The target is an AAA family ATPase from Chromobacterium vaccinii.

Target sequence: MPVTQLHLVFGPQGACKSTHARKLAEAEQAVHLAIDDWMGQLFGPDLPQPLDFGGVMERVARCERRIWLTALAIVRGGGRGRVVQDLGFMKAAGRGRFLALADEHGLSAKWH

Starting minibinder sequence: QLRTDLELDEKKGTVTVTVTDKNGDSETMVAHLAPDYYEPPDEEEIAYMAHMLALRLARRAAQ

The predicted pose of the binder on its target:
Amino acid sequence: MPVTQLHLVFGPQGACKSTHARKLAEAEQAVHLAIDDWMGQLFGPDLPQPLDFGGVMERVARCERRIWLTALAIVRGGGRGRVVQDLGFMKAAGRGRFLALADEHGLSAKWH
Amino acid sequence: QLRTDLELDEKKGTVTVTVTDKNGDSETMVAHLAPDYYEPPDEEEIAYMAHMLALRLARRAAQ
Repeated sequence: MPVTQLHLVFGPQGACKSTHARKLAEAEQAVHLAIDDWMGQLFGPDLPQPLDFGGVMERVARCERRIWLTALAIVRGGGRGRVVQDLGFMKAAGRGRFLALADEHGLSAKWH
Repeated sequence: QLRTDLELDEKKGTVTVTVTDKNGDSETMVAHLAPDYYEPPDEEEIAYMAHMLALRLARRAAQ
């Protein structure tokens, strides 16, 4: 029986997307890792005004890397952990690379 | 309910995205066309800029 270890949430912005990801995490008994929360808590007060797109995207990349490594630790720590990665927006090429990376690590991943 | 405005400044080499809510509060993000970001942001990147600005506005409004 296929068991999804990583649930990936992408797509339109707004509270409805994050609410869906949170409810999915509850239903799957999964740890919810939301990039927007990490960005807000880690960088929100320190980001320049006006925001600089390059600086935002550099910090997004660092958050994505940390979220990925955290997800790996959760799903491999005993083989029972599940994760919902709520990654907001990611280009199609990036989405493909992420799925390929999950496959390379032998993880079952599904986008939503 | 949200308004998104884009402004290209060829002399500065910038694209500026501003999101304004119904109360007139706004947030702004600048993308540089300089060598580290050689190409201007595409439609998907502009949508992400607007997403981030909308989130910042929503957090301010929830105070």

Every structure and binding outcome here comes from computation, not measurement.

With phenylalanine in place of His32 and asparagine in place of Asp42, is the binder predicted to bind worse than the starting design?

Result: Yes, worse. His32, on the binder's third strand, hydrogen-bonds to target Asp52, and Asp42, in a loop, forms a salt bridge with target Lys91. Phenylalanine lacks a polar group and asparagine lacks a charge, so either could be responsible, but the variant cannot be placed reliably on the target. The starting design remains the template, the best design so far, on which each step builds.

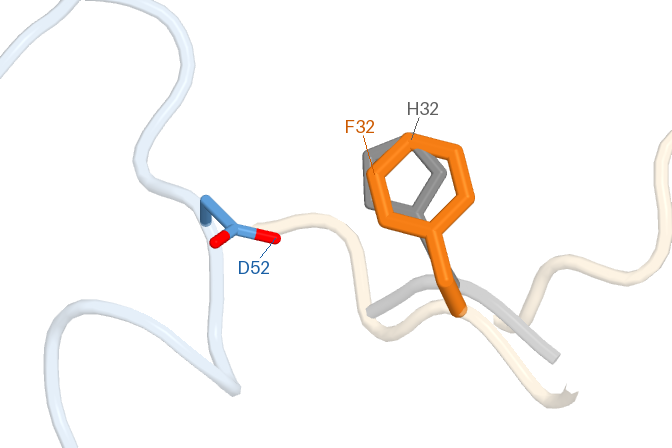
Phenylalanine in place of His32 near target Asp52, with the old side chain gray, the new one orange and target residues blue. Each close-up shows one of several predicted models, with close polar atoms joined by dashes; the text follows the consensus of the predictions, so the two can differ.

How is predicted binding affected by tryptophan in place of Glu44?

Result: Negatively. Glu44, in the binder's helix, rests against target Phe89. With tryptophan the modelled complex is too uncertain to read, though losing an acid near target Lys91 may contribute. The template stays.

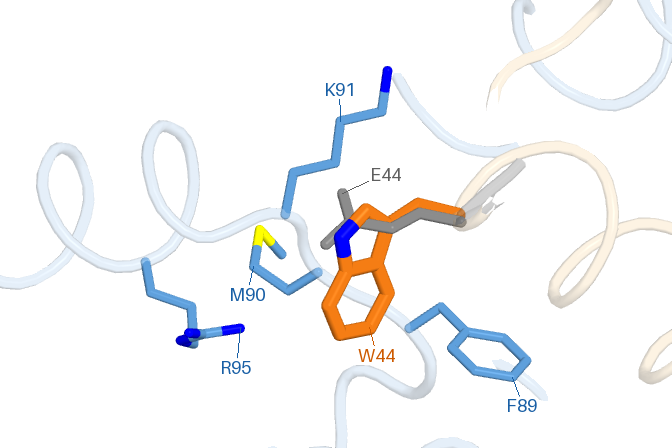
Tryptophan in place of Glu44, with target Phe89, Met90, Lys91 and Arg95.

Is it correct to say that phenylalanine in place of His51 outperforms the template in predicted binding?

Result: Incorrect; it underperforms and is dropped. The binder's helical His51 lies against target Gln13 and hydrogen-bonds to target Asp36. No dependable binding arrangement emerges for the variant, but phenylalanine cannot make that bond, which suggests the site wants a polar ring.

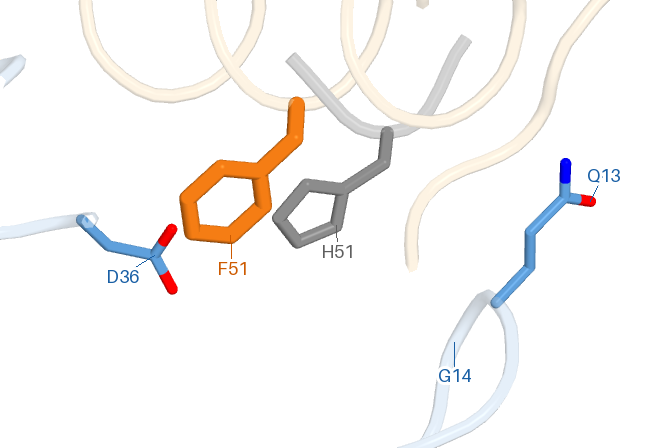
Phenylalanine in place of His51, with target Gln13, Gly14 and Asp36.

Should tryptophan's smaller aromatic relative, tyrosine, in place of Met52 be expected to leave binding intact, or change it?

Result: Change it, for the better. The binder's helical Met52 only grazes target Asp36, whereas tyrosine settles against the target's Met39, Leu47, Leu51 and Val56. Its broad ring probably covers a hydrophobic patch that methionine leaves unused. Binder His51 also gains contact with target Pro12. This variant becomes the template.

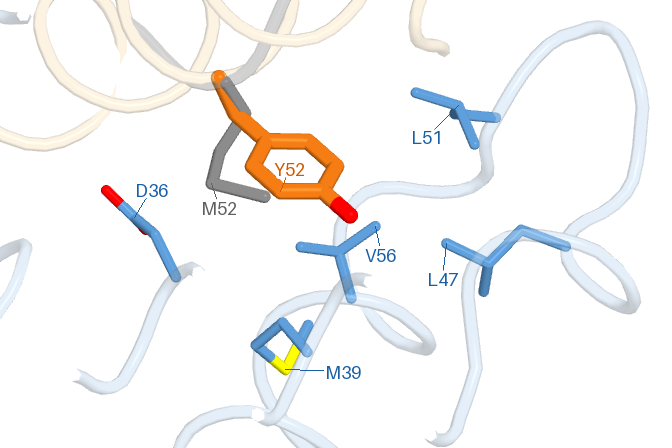
Tyrosine in place of Met52, with target Asp36, Met39, Leu47, Leu51 and Val56.

Will glutamate in place of Asp42 and lysine in place of Arg56 let the binder engage the target more strongly in the prediction?

Result: No, less strongly. In the template, Asp42 pairs with target Lys91, and the helical Arg56 leans on target Leu51. Both replacements keep the charge but alter reach and shape. The variant's position on the target is uncertain, so neither can be singled out, and neither is kept.

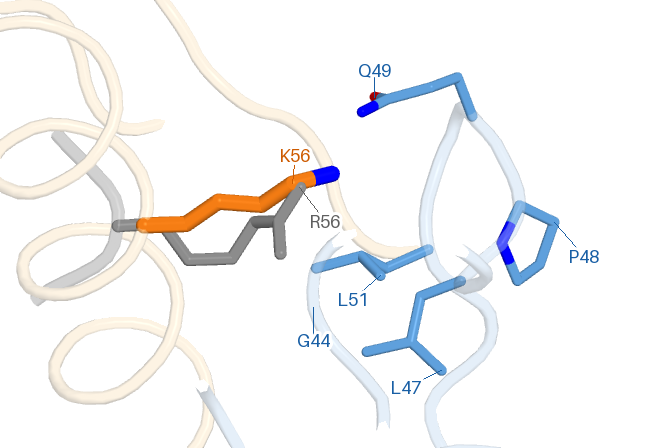
Lysine in place of Arg56, with target Leu47, Pro48, Gln49 and Leu51.

What does glycine in place of Ala47 do to the binder's computed affinity?

Result: Affinity decreases. Ala47 only brushes target Pro12, and glycine makes no consistent contact. So small a change at the interface explains little; more likely, flexible glycine weakens the binder helix it sits in. Alanine stays.

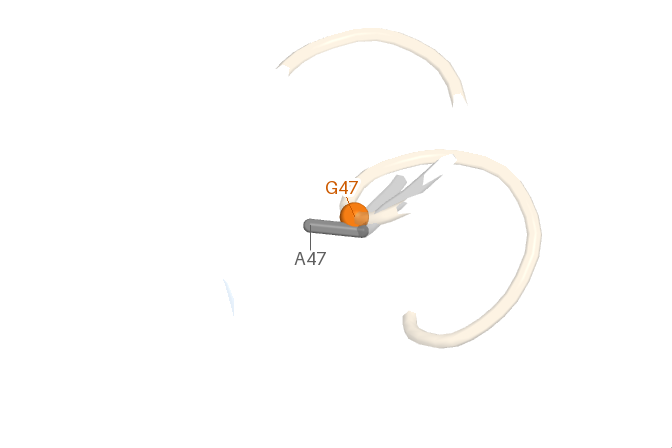
Glycine in place of Ala47, with no target residue close enough to be drawn.

Is the variant with isoleucine in place of His32 predicted to bind worse than the template?

Result: Yes, worse. The hydrogen bond to target Asp52 disappears, and isoleucine finds no lasting partner, although binder Glu44 gains contact with target Lys91. As with phenylalanine earlier, a nonpolar side chain seems a poor neighbour for this acid. The template keeps His32.

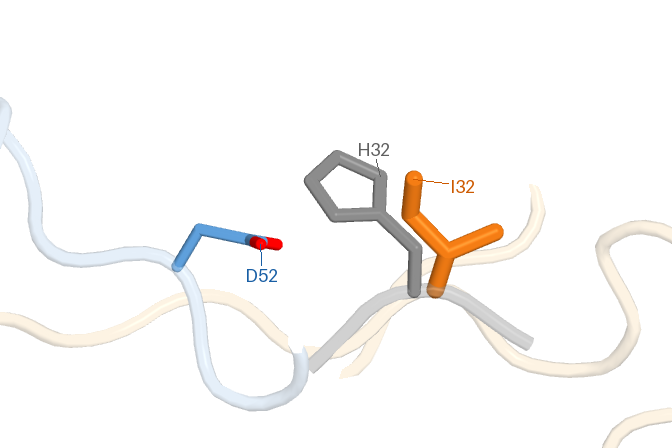
Isoleucine in place of His32, with target Asp52.

How is modelled binding affected by phenylalanine in place of Tyr48 and tyrosine in place of His51?

Result: Positively, and both replacements enter the template. In the binder's helix, Tyr48 lies against target Met57, Val60 and Phe89. Phenylalanine keeps Met57 and Phe89 and trades Val60 for Phe53 and Val56, nonpolar surroundings that should suit a ring without a hydroxyl.

Binder His51, by now touching target Pro12 and Gln13, gives way to a tyrosine that meets Pro12, Asp36 and Phe89 and hydrogen-bonds to Asp36. Elsewhere, binder Glu44 shifts from target Phe89 to Lys91, binder Ala47 reaches Phe89, and binder Tyr52 loses target Leu47. The gain cannot be assigned to either replacement alone.

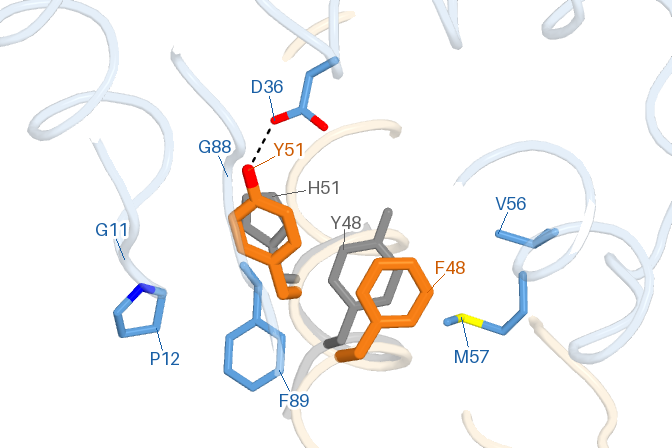
Phenylalanine in place of Tyr48 and tyrosine in place of His51, with target Pro12, Asp36, Val56, Met57 and Phe89.

Is it correct to say that aspartate in place of Glu45 outperforms the template in computed binding?

Result: Correct, and by a wide margin, so this becomes the template. At this helix position, both acids lie against target Phe53 and Lys91 and form a salt bridge with the lysine, while binder Tyr51 loses contact with target Pro12. The contacts do not explain the gain. Perhaps the shorter side chain holds the charge pair in a better geometry.

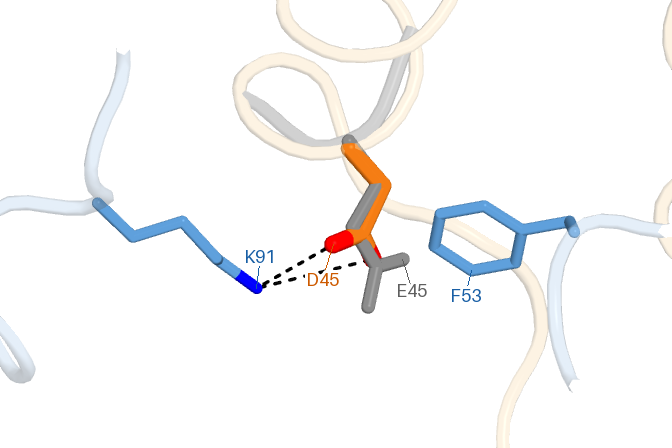
Aspartate in place of Glu45, with target Phe53 and Lys91.

Should isoleucine in place of Glu44 be expected to leave binding intact, or change it?

Result: Change it, much for the worse. In the current template, Glu44 rests on target Lys91 and hydrogen-bonds to the backbone of target Ala92. Isoleucine touches Phe89 and Lys91 but cannot make that bond, and binder Tyr51 swaps target Gly88 for Pro12. Nonpolar contact apparently does not make up for the carboxylate, so Glu44 stays.

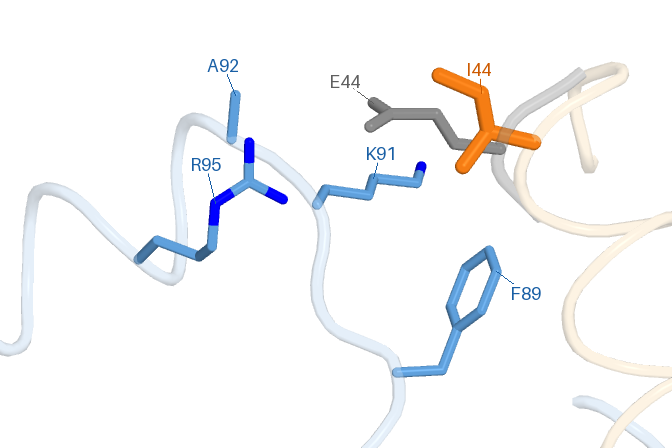
Isoleucine in place of Glu44, with target Phe89, Lys91, Ala92 and Arg95.

Will lysine in place of Glu44 let the binder engage the target more strongly in the model?

Result: No, far less strongly, and it is discarded. Lysine gives up glutamate's contacts with target Lys91 and Ala92 and only skims Phe89, while binder Tyr51 loses target Gly88. Lysine cannot accept the backbone hydrogen bond, and the target's nearby Lys91 and Arg95 probably repel it.

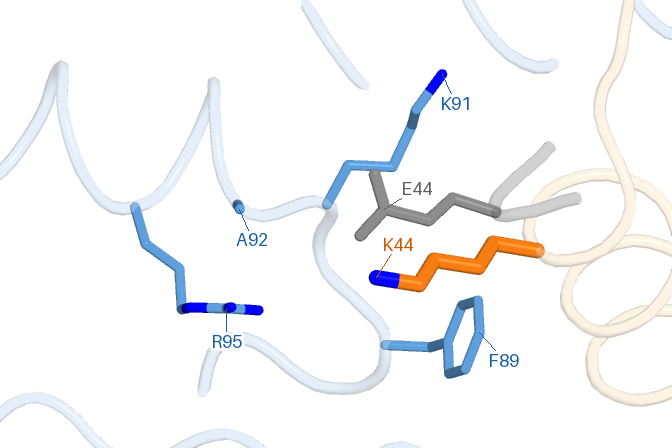
Lysine in place of Glu44, with target Phe89, Lys91, Ala92 and Arg95.

What is the effect of proline in place of Glu44 and glutamate in place of Asp45 on predicted affinity?

Result: Affinity decreases sharply. Proline touches only target Phe89, losing the Lys91 contact and the Ala92 bond. Glu45 keeps aspartate's contacts, including the salt bridge, while binder Tyr51 moves off target Gly88 and Phe89 toward Pro12. Both replacements may cost something, since earlier steps favored glutamate at 44 and aspartate at 45. The template is unchanged.

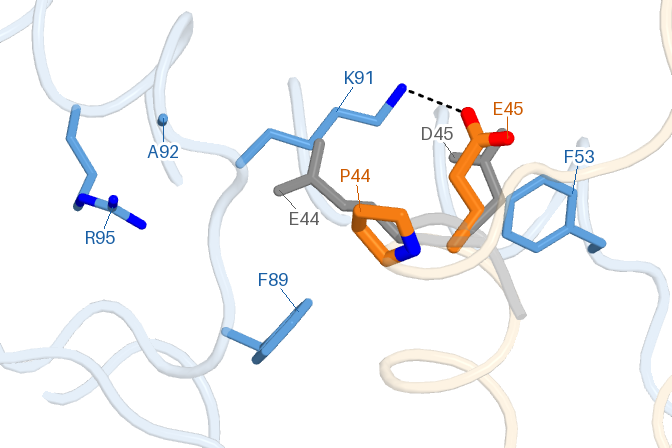
Proline in place of Glu44 and glutamate in place of Asp45, with target Phe53, Phe89, Lys91 and Ala92.

With tryptophan in place of Tyr51 and lysine in place of Arg59, is the binder predicted to bind worse than the template?

Result: Yes, worse. Binder Tyr51 lies against target Asp36, Gly88 and Phe89 and hydrogen-bonds to Asp36. Tryptophan keeps Gly88 and Phe89 and adds Pro12 and Gln13, but loses Asp36. Further along the helix, Arg59 rests on target Asp36, bonds to its backbone and forms a salt bridge with Asp37; lysine keeps only the backbone bond. Binder Phe48 gains target Val60, but the looser hold on the two aspartates probably matters more. Neither replacement is kept.

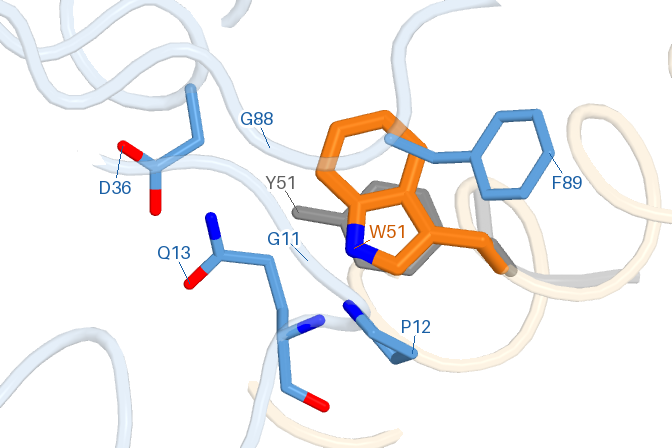
Tryptophan in place of Tyr51, with target Pro12, Gln13, Asp36, Gly88 and Phe89.

How is computed binding affected by methionine in place of Leu55 and isoleucine in place of Arg56?

Result: It isn't, really. In the binder's helix, methionine rests on target Asp36 just as leucine does. Isoleucine only grazes target Leu51, which arginine contacts more fully, and binder Tyr51 gains target Pro12. Both positions appear tolerant, though opposing effects could cancel. The template stands.

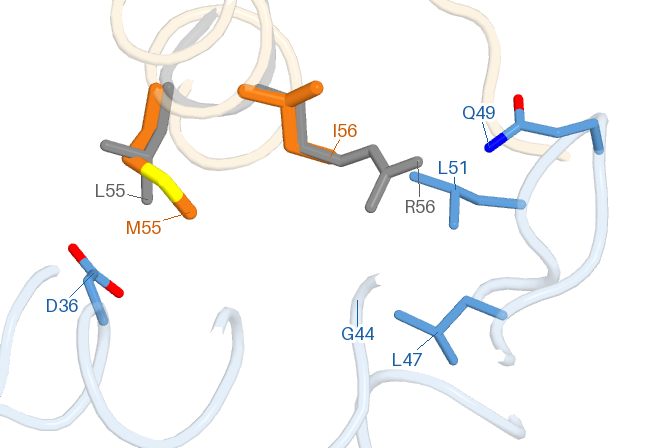
Methionine in place of Leu55 and isoleucine in place of Arg56, with target Asp36, Leu47, Gln49 and Leu51.

Is it correct to say that alanine in place of Met29 outperforms the template in modelled binding?

Result: Incorrect; it underperforms badly and is dropped. Met29, on the binder's third strand, nestles against target Leu51, Phe53 and Val56. Alanine keeps Leu51 and Phe53 but cannot reach Val56, probably leaving a hydrophobic gap. The surroundings rearrange: binder Val17 and Pro41 meet target Phe53, and binder Asp45 moves from Phe53 to target Met57.

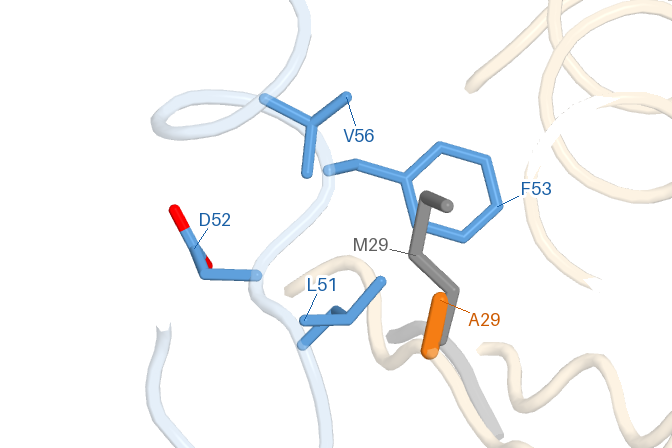
Alanine in place of Met29, with target Leu51, Asp52, Phe53 and Val56.

Should valine in place of Arg56 be expected to leave binding intact, or change it?

Result: Leave it intact. Like isoleucine, valine makes only glancing contact with target Leu51, so arginine's charge and fuller contact seem dispensable. This hints that the earlier loss with lysine here came from the accompanying replacement of binder Asp42, though that was never tried alone. The template keeps Arg56.

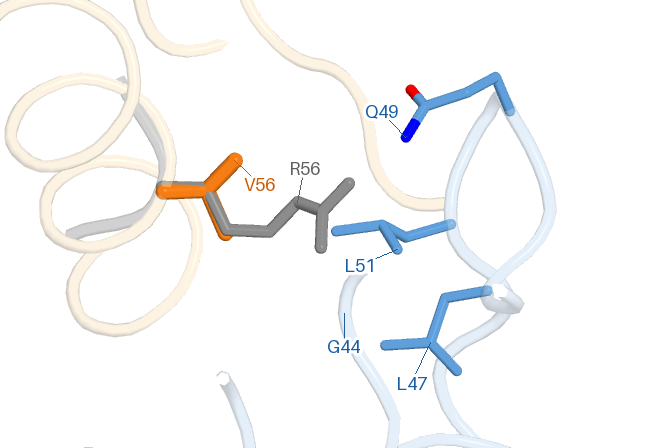
Valine in place of Arg56, with target Gly44, Leu47, Gln49 and Leu51.

Will phenylalanine in place of Tyr51 and glutamine in place of Arg59 let the binder engage the target more strongly, as predicted?

Result: No, far less strongly. Phenylalanine touches target Pro12 and Phe89 but loses Gly88 and Asp36, hydrogen bond included. Glutamine only brushes target Asp36 and Gly40, without arginine's backbone bond or its salt bridge to Asp37. The two effects cannot be separated, but together they strip the binder's polar grip on this acidic pair. The template stays.

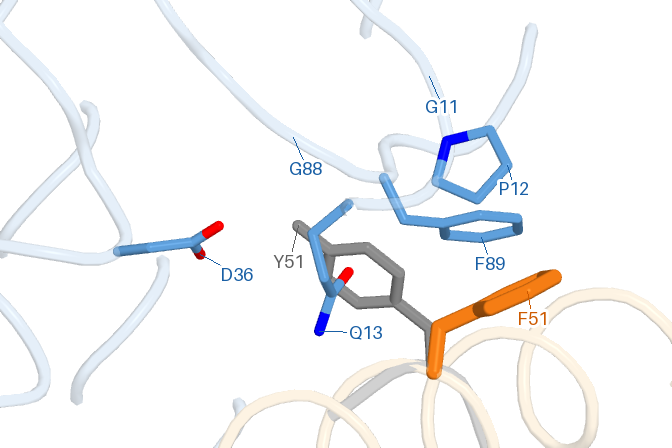
Phenylalanine in place of Tyr51, with target Pro12, Gln13, Asp36, Gly88 and Phe89.

The best design overall carries aspartate in place of Glu45, phenylalanine in place of Tyr48, tyrosine in place of His51 and tyrosine in place of Met52. It is predicted to bind far better than the starting design, with a confidently modelled interface.

Final sequence: QLRTDLELDEKKGTVTVTVTDKNGDSETMVAHLAPDYYEPPDEEDIAFMAYYLALRLARRAAQ

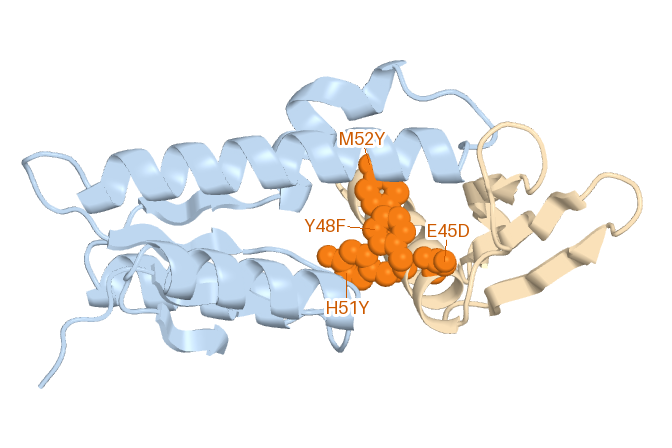
The whole final complex, with the target pale blue, the binder pale orange and the side chains that differ from the start as orange spheres.

The predictions favor a binder that covers the target's hydrophobic patch and complements the charges on either side. Binder Thr28 and Val30 make backbone hydrogen bonds along the target's Leu51 to Phe53 stretch. The patch, including target Met39, Leu51, Phe53, Val56, Met57 and Phe89, suits a long nonpolar side chain at binder position 29 and aromatic rings at 48 and 52.

Around target Lys91 and Ala92, the predictions favor binder acids: glutamate at 44, the shorter aspartate at 45 and probably aspartate at 42. Facing target Asp36 and Asp37, they favor a hydrogen-bonding tyrosine at 51 and arginine at 59, though Arg59 was only changed together with Tyr51. Binder positions 55 and 56 appear more forgiving.

The replacements to avoid, by these predictions, are alanine at 29, glycine at 47, nonpolar or positive side chains at 44, and rings at 51 that lose the bond to target Asp36. Nonpolar replacements of binder His32 also fare worse, although its bond to target Asp52 is not seen in the final model.